Target, an S4 domain-containing protein from Francisella tularensis: SNRFHQNIIMHPKEAGKRIDVAINEHFEHFSRAQIQKWLKEGSITVNGRATKTKHIVLGDEEVEINIDLLPTNVLIDEDINLKINFEDDDIIVIDKPVNM

Starting nanobody: QVQLVESGGRLVQTGGSLRLSCAASGDVFSIDIVGWFRQAPGKEREFVAAIDWDDGETYYADSVAGRFTISRDNAKNTVALQMNSLKPEDTAIYYCAADDEGSTFYGNGYWGQGTQVTVSS

A model of the two together, with the target as the first chain:
Amino acid sequence: SNRFHQNIIMHPKEAGKRIDVAINEHFEHFSRAQIQKWLKEGSITVNGRATKTKHIVLGDEEVEINIDLLPTNVLIDEDINLKINFEDDDIIVIDKPVNM
Amino acid sequence: QVQLVESGGRLVQTGGSLRLSCAASGDVFSIDIVGWFRQAPGKEREFVAAIDWDDGETYYADSVAGRFTISRDNAKNTVALQMNSLKPEDTAIYYCAADDEGSTFYGNGYWGQGTQVTVSS
């Protein structure tokens, strides 16, 4: 299966952003609409709970992403493809700058 | 388009209180979230508080939690920030901002002109 499992922690510099926007900045290759869908269905959790897509980041939230990806991967780049190929990996350290 | 106008900033003593107001006009139906941000000289702008335009849920930065209260008057399309127990560290220009469908405070959001709050020791 094509499982994608990642944990990230929101940084204080992200405080004030909508959670769907903040997640999208960490994973640019997913669409914001797809992230919203995953938040609504609980495939993305914030501090272990489902949350609304416009939850405002405070800068300490643990975000867990645990999704089954479709075979179609048009929006996925090489780095995301590598993560898909290692579906049992719990964490890849990705700390994207959020100051842009 | 949405226009935001802040008011209420002034000089106050440490320990004092102040109420800021933000009036929203224009296409107010598109607003999702309204927030307050602040910027002190030489520092980056920082999040202060926000309120969900639909369900009224509120959010506060740790530095102001318990001291500041954000509220909305839907009948007047205004948002207020009640600031109690003010400290010199609260000295900043306070900006009202609105996030609409698809935009962010940091991206295509709407911003007011700012209102100066100065807290004297």
């Amino acid at each position: 299966s094509n499982r994608f499992h990642q944990n990230i922690i929101m940084h204080p510099k992200e405080a004030g952003k909508r959670i769907d926007v903040a997640i999208n900045e960490h994973f640019e290759h997913f669409s914001r609409a797809q992230i919203q869908k995953w938040l609504k269905e609980g495939s993305i959790t914030v501090n272990g709970r489902a949350t609304k897509t416009k939850h405002i980041v405070l800068g300490d939230e643990e975000v867990e992403i645990n999704i089954d990806l479709l075979p179609t991967n048009v929006l996925i780049d090489e780095d995301i493809n590598l993560k898909i190929n290692f579906e049992d990996d719990d964490i890849i350290v990705i700390d994207k700058p959020v100051n842009m | 388009q949405v226009q935001l106008v802040e008011s209420g900033g002034r000089l106050v003593q440490t320990g004092g209180s102040l109420r800021l107001s933000c009036a929203a006009s224009g296409d107010v139906f598109s607003i999702d979230i309204v927030g307050w941000f602040r910027q002190a000289p030489g520092k980056e702008r920082e999040f202060v508080a926000a309120i969900d335009w639909d369900d009224g849920e509120t959010y506060y930065a740790d530095s102001v939690a318990g001291r500041f209260t954000i509220s909305r008057d839907n009948a007047k399309n205004t948002v207020a920030l009640q600031m109690n127990s003010l400290k010199p560290e609260d000295t900043a220009i306070y900006y009202c901002a609105a996030d609409d469908e698809g935009s962010t405070f940091y991206g295509n959001g709407y911003w007011g002109q700012g209102t100066q709050v100065t807290v004297s020791s």

The target site combines loop residues A15 to R18, K52, K54, H55, I56 and L58 with helical D20, V21, R32 and Q36. Numbering is sequential along each chain, with no antibody scheme. Mutated residues belong to the binder, and the partners they touch belong to the target. All structures and outcomes here are computed, and none is measured. Each variant is built on and compared with the current lead, initially the starting nanobody.

Problem: Y59 in CDR2 packs on target H55 and I56, while D99 in CDR3 grazes R18. What do Y59F and D99N do?

Solution: The predicted effect is strongly negative, and no reliable pose emerges. Losing the hydroxyl, the charge or both could be responsible.

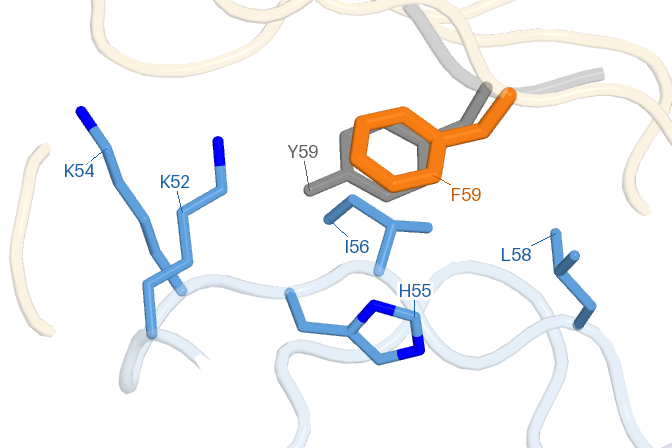
Y59F near target K52, K54, H55, I56 and L58, with the old side chain gray, the new orange and target residues blue. These views use one predicted model apiece and draw its polar contacts as dashes; the discussion ignores those that don't recur across predictions.

Problem: D55 in CDR2 forms a salt bridge with target K52, and D99 brushes R18. How does D55Q with D99Y fare?

Solution: It ranks far lower, without a dependable pose. Removing two acids plausibly weakens attraction to this basic surface.

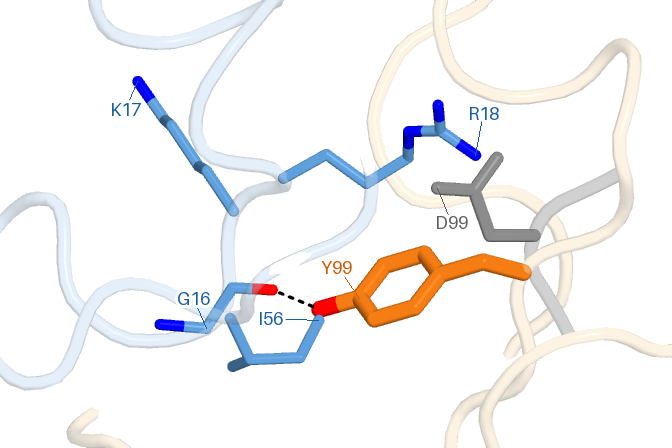
D99Y beside target G16, K17, R18 and I56.

Problem: S30 in CDR1 has no lasting contact, and D99 skims R18. What follows from S30I and D99E?

Solution: The ranking is essentially unchanged, so neither is kept. I30 stays unengaged, while the longer E99 retains the charge and packs on R18.

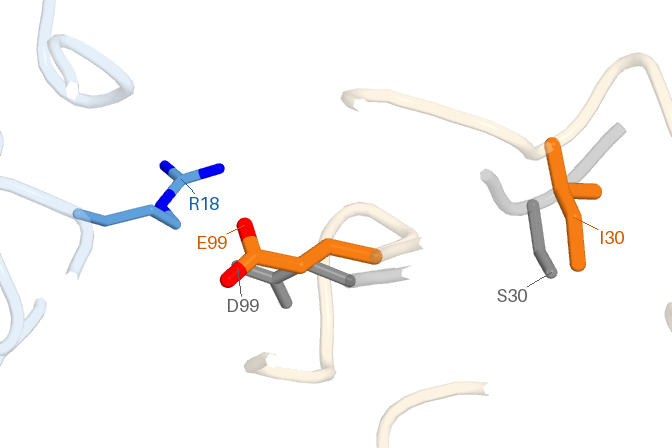
S30I and D99E, with target R18.

Problem: D52 in CDR2 pairs with target K52 and K54, and G102 in CDR3 grazes R32. What about D52R with G102A?

Solution: This is a far poorer predicted binder with no trustworthy pose. Arginine facing two lysines probably brings repulsion, though G102A may contribute.

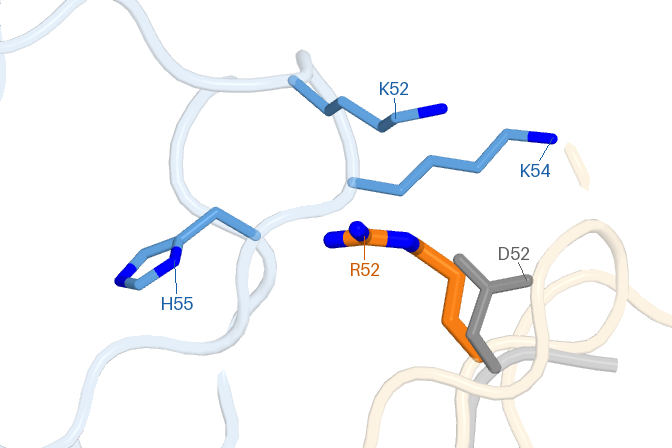
D52R near target K52, K54 and H55.

Problem: A50 in CDR2 lightly touches I56, as G102 does R32. How do A50H and G102Y compare?

Solution: The variant ranks much lower, and its pose is uncertain. Either ring might crowd the interface.

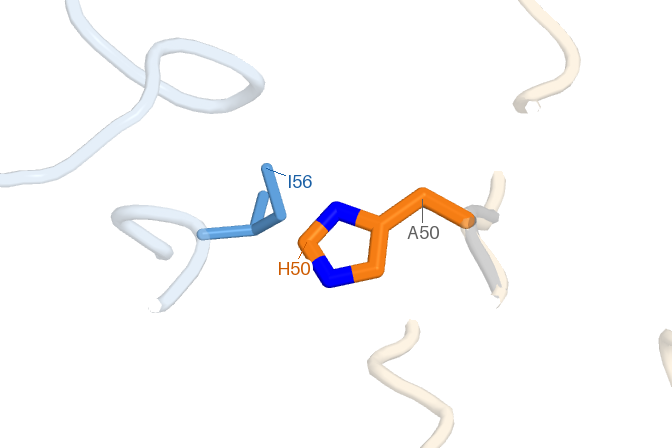
A50H by target I56, overlaid on the current lead's pose.

Problem: D55 pairs with K52, and D99 brushes R18. What is the effect of D55E plus D99G?

Solution: A much weaker binder is expected, with no settled pose. Position 55 stays acidic, so its added length or the loss of the D99 side chain may matter.

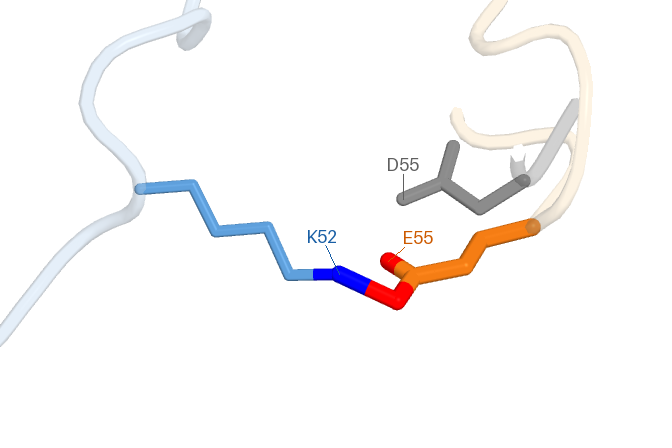
D55E with target K52.

Problem: D52 bridges K52 and K54. Y106 in CDR3 hydrogen-bonds to the A15 backbone and packs on G16 and K17. What do D52P and Y106I do?

Solution: The predicted effect is sharply negative. P52 makes no stable contact, I106 keeps only K17, and binder E57 and I33 lose K52 and K54 respectively. Both patches appear to loosen.

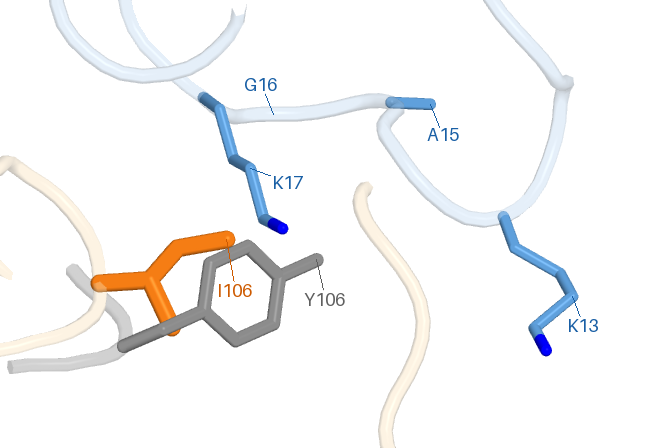
Y106I near target K13, A15, G16 and K17.

Problem: Y59 rests on H55 and I56, which F105 in CDR3 skims along with G16 in the latter's case. How does Y59S with F105N rank?

Solution: It ranks far lower. The pose shifts, S59 keeps only I56, N105 disengages, and binder Y106 loses A15 and K17. Small polar side chains probably cover this surface less well than rings.

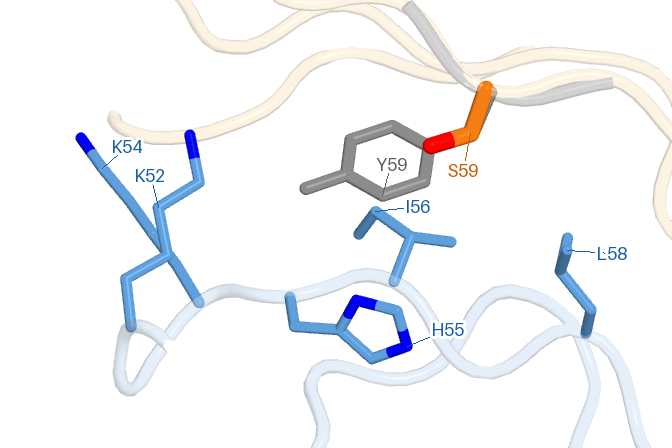
Y59S near target K52, K54, H55, I56 and L58.

Problem: V28 in CDR1 has no regular partner, and G102 grazes R32. What comes of V28T and G102Y?

Solution: The ranking barely moves, and neither is retained. T28 stays unengaged and Y102 only brushes R32. Tolerance of tyrosine here suggests that A50H drove the earlier drop.

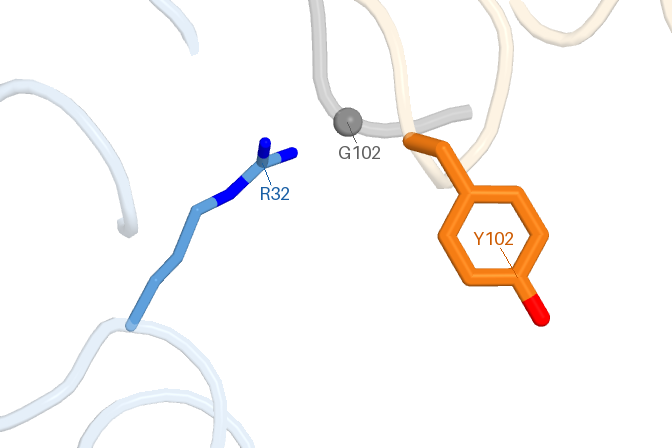
G102Y with target R32.

Problem: D55 pairs with K52, and Y59 packs on H55 and I56. What about D55W with Y59N?

Solution: The result is a much poorer predicted binder, lacking a credible pose. Giving up both a salt bridge and aromatic packing is the likely cost.

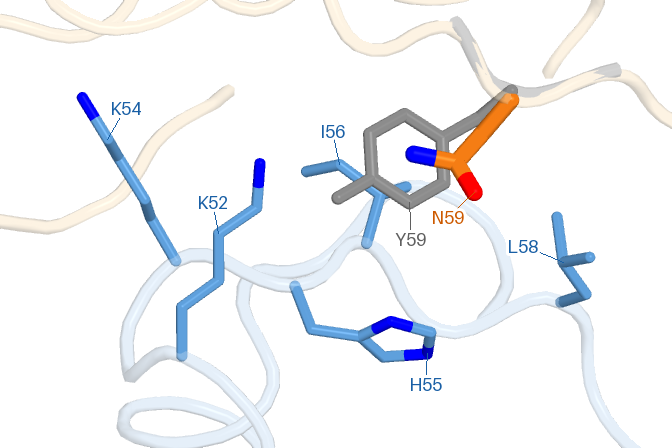
Y59N, overlaid on the current lead's pose, near target K52, K54, H55, I56 and L58.

Problem: G102 skims R32, and T104 in CDR3 packs on V21. What do G102E and T104P do?

Solution: The predicted effect is positive, and this becomes the current lead. E102 has no lasting contact and P104 keeps V21. Binder E101 gains hydrogen bonds to R32 and Q36, and D99 packs on R18, although binder D32 loses its K54 salt bridge. Proline may stiffen the loop usefully, but its role is not isolated.

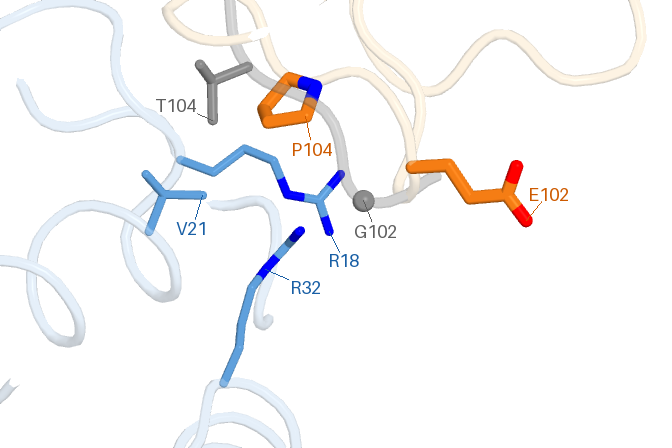
T104P and G102E near target R18, V21 and R32.

Problem: D52 pairs with both lysines, and D100 in CDR3 brushes R18. How does D52W with D100Q fare?

Solution: It is expected to be a far weaker binder. In a shifted pose, W52 packs on R18, K54 and I56, while Q100 disengages and binder D32 and I33 lose contacts. New packing and salt bridges elsewhere apparently cannot compensate.

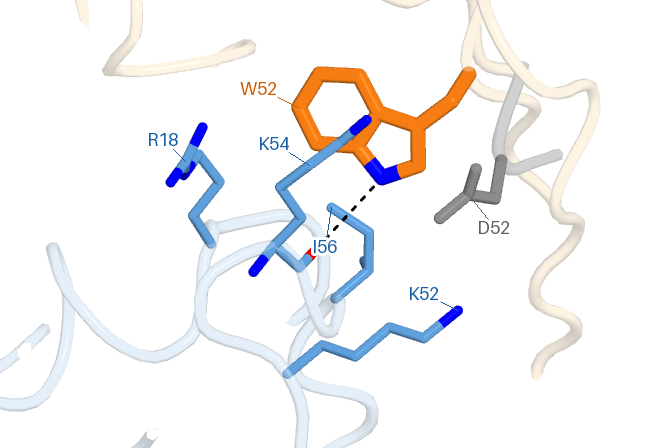
D52W among target R18, K52, K54 and I56.

Problem: D52 bridges K52 and K54, while E101 in CDR3 hydrogen-bonds to R32 and Q36. What follows from D52Y and E101Y?

Solution: The variant ranks far lower. Y52 packs on both lysines and bonds to the K54 and H55 backbone, while Y101 packs on R18 and keeps Q36. Charge seems to matter more than these added contacts.

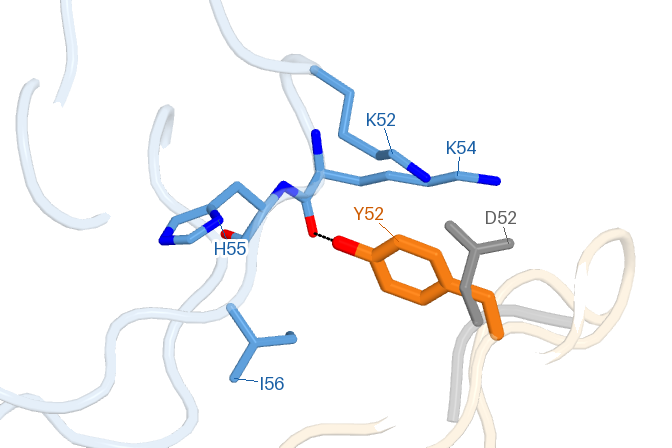
D52Y near target K52, K54, H55 and I56.

Problem: Y59 now hydrogen-bonds to K52 and packs on H55, I56 and L58. Y106 covers A15 to K17. What about Y59F with Y106G?

Solution: This is a poorer predicted binder. F59 keeps only H55 and I56, G106 touches nothing consistently, and binder D99 and E101 lose their R18 packing and Q36 bond. Y106 may help seat CDR3, though the missing hydroxyl at 59 could also count.

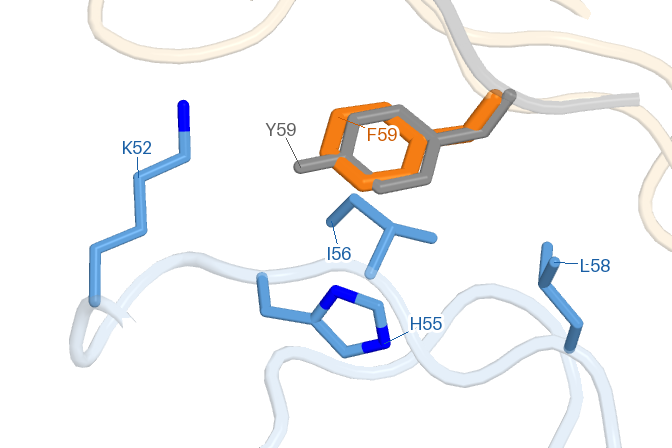
Y59F near target K52, H55, I56 and L58.

Problem: D32 in CDR1 and D99 both form salt bridges with R18, and D32 also packs on K54. What do D32Y and D99E do?

Solution: The predicted effect is negative. E99 keeps its bridge, Y32 retains only K54, and binder E101 trades R32 and Q36 for R18. Since D99E was tolerated earlier, D32Y is the likelier cause.

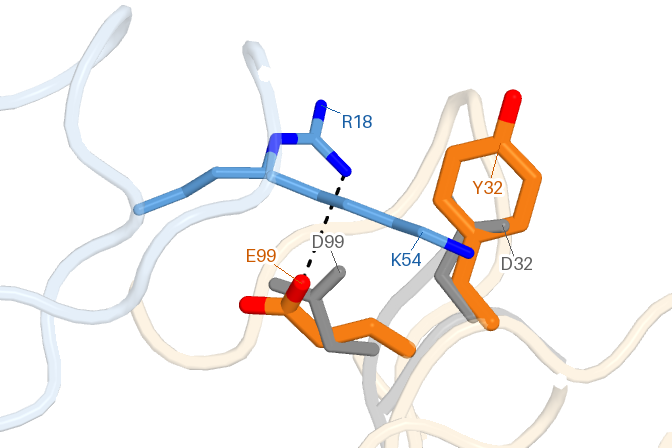
D32Y and D99E with target R18 and K54.

Problem: I33 in CDR1 packs on K54 and I56, and E101 bonds to R32 and Q36. How does I33N with E101D compare?

Solution: It is expected to be a stronger binder and becomes the current lead. N33 hydrogen-bonds to the K54 backbone and keeps I56, on which binder F105 now packs. D101 retains its bonds and adds salt bridges to R18 and R32, despite approaching target D20. Better polar pairing at either position could explain the gain.

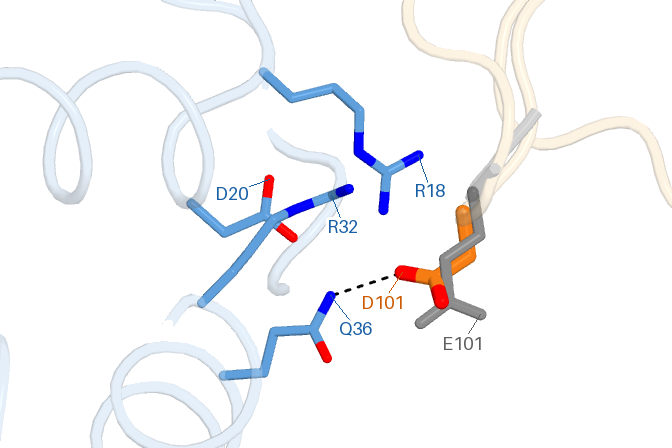
E101D among target R18, D20, R32 and Q36.

Problem: D52 pairs with K52 and K54, and F105 packs on I56. What comes of D52N and F105L?

Solution: The variant ranks much lower. N52 merely grazes K54, L105 disengages, and binder Y59 and D101 lose their K52 bond and R32 salt bridge. Asparagine resembles aspartate in shape, which points again to charge, although the lost ring may share the blame.

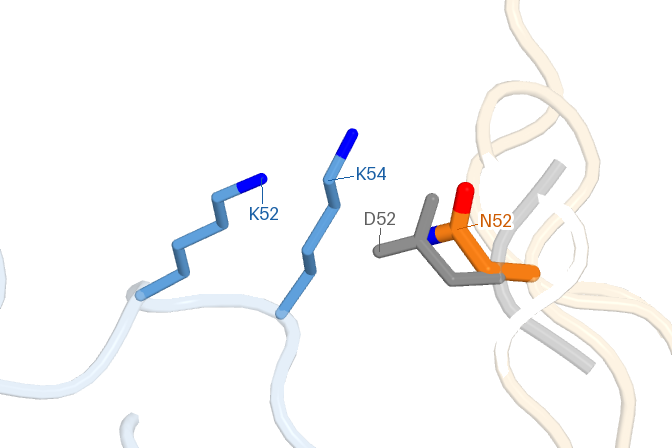
D52N with target K52 and K54.

Problem: D52 bridges both lysines, and E57 in CDR2 pairs with K52. What is the effect of D52S plus E57R?

Solution: A weaker binder is predicted. S52 only skims K54, R57 brushes H55, and binder Y59 loses its K52 bond. Fewer acids probably hold the lysines less well, but the contacts do not explain why this drop is milder than the last.

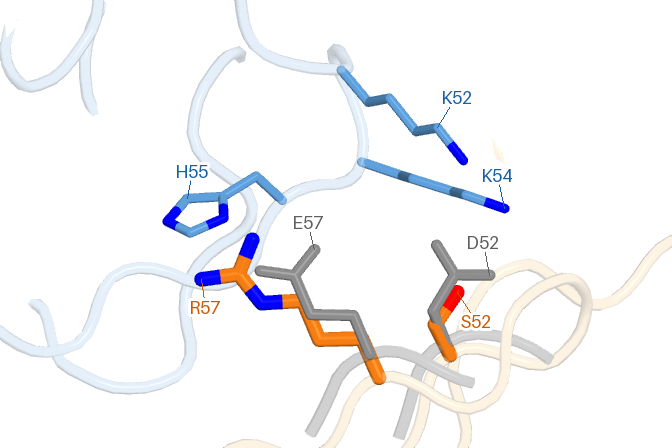
D52S and E57R near target K52, K54 and H55.

Problem: D99 packs on R18 and forms a salt bridge with it, while D100 grazes it. How do D99E and D100T fare?

Solution: The variant ranks higher, and both are kept. E99 packs on R18 without the bridge and T100 still grazes it. Binder P104 gains packing on R18, while Y59 loses L58. These contacts do not clearly explain the gain.

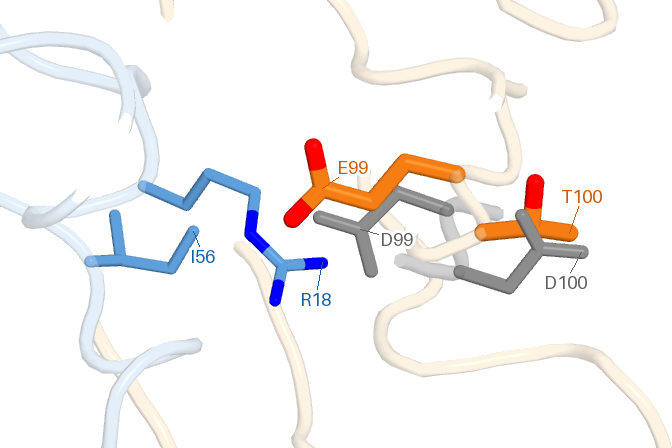
D99E and D100T near target R18 and I56.

This last variant is the best overall, carrying I33N, D99E, D100T, E101D, G102E and T104P. It ranks far above the start, with a confidently modelled interface.

Final sequence: QVQLVESGGRLVQTGGSLRLSCAASGDVFSIDNVGWFRQAPGKEREFVAAIDWDDGETYYADSVAGRFTISRDNAKNTVALQMNSLKPEDTAIYYCAAETDESPFYGNGYWGQGTQVTVSS

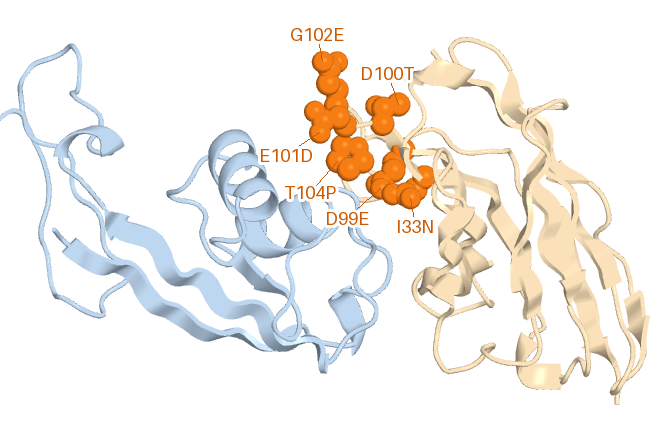
The final complex, target pale blue and binder pale orange, with changed side chains as orange spheres.

The predictions favor acids facing this target's basic residues: binder D52, D54, D55 and E57 around target K52 and K54, D32 and an acid at 99 beside R18, and D101 reaching R18, R32 and Q36. They also favor aromatic packing, with binder F47, Y59 and F105 on target I56, and Y106 along A15 to K17. Binder N33 supplies a hydrogen bond to the target backbone, and P104 rests on R18 and V21.

Because mutations came in pairs, individual effects remain inferences. Still, the predictions argue against replacing binder D52 or D55, adding positive charge near the lysines, enlarging A50, or removing the rings at 59, 105 and 106.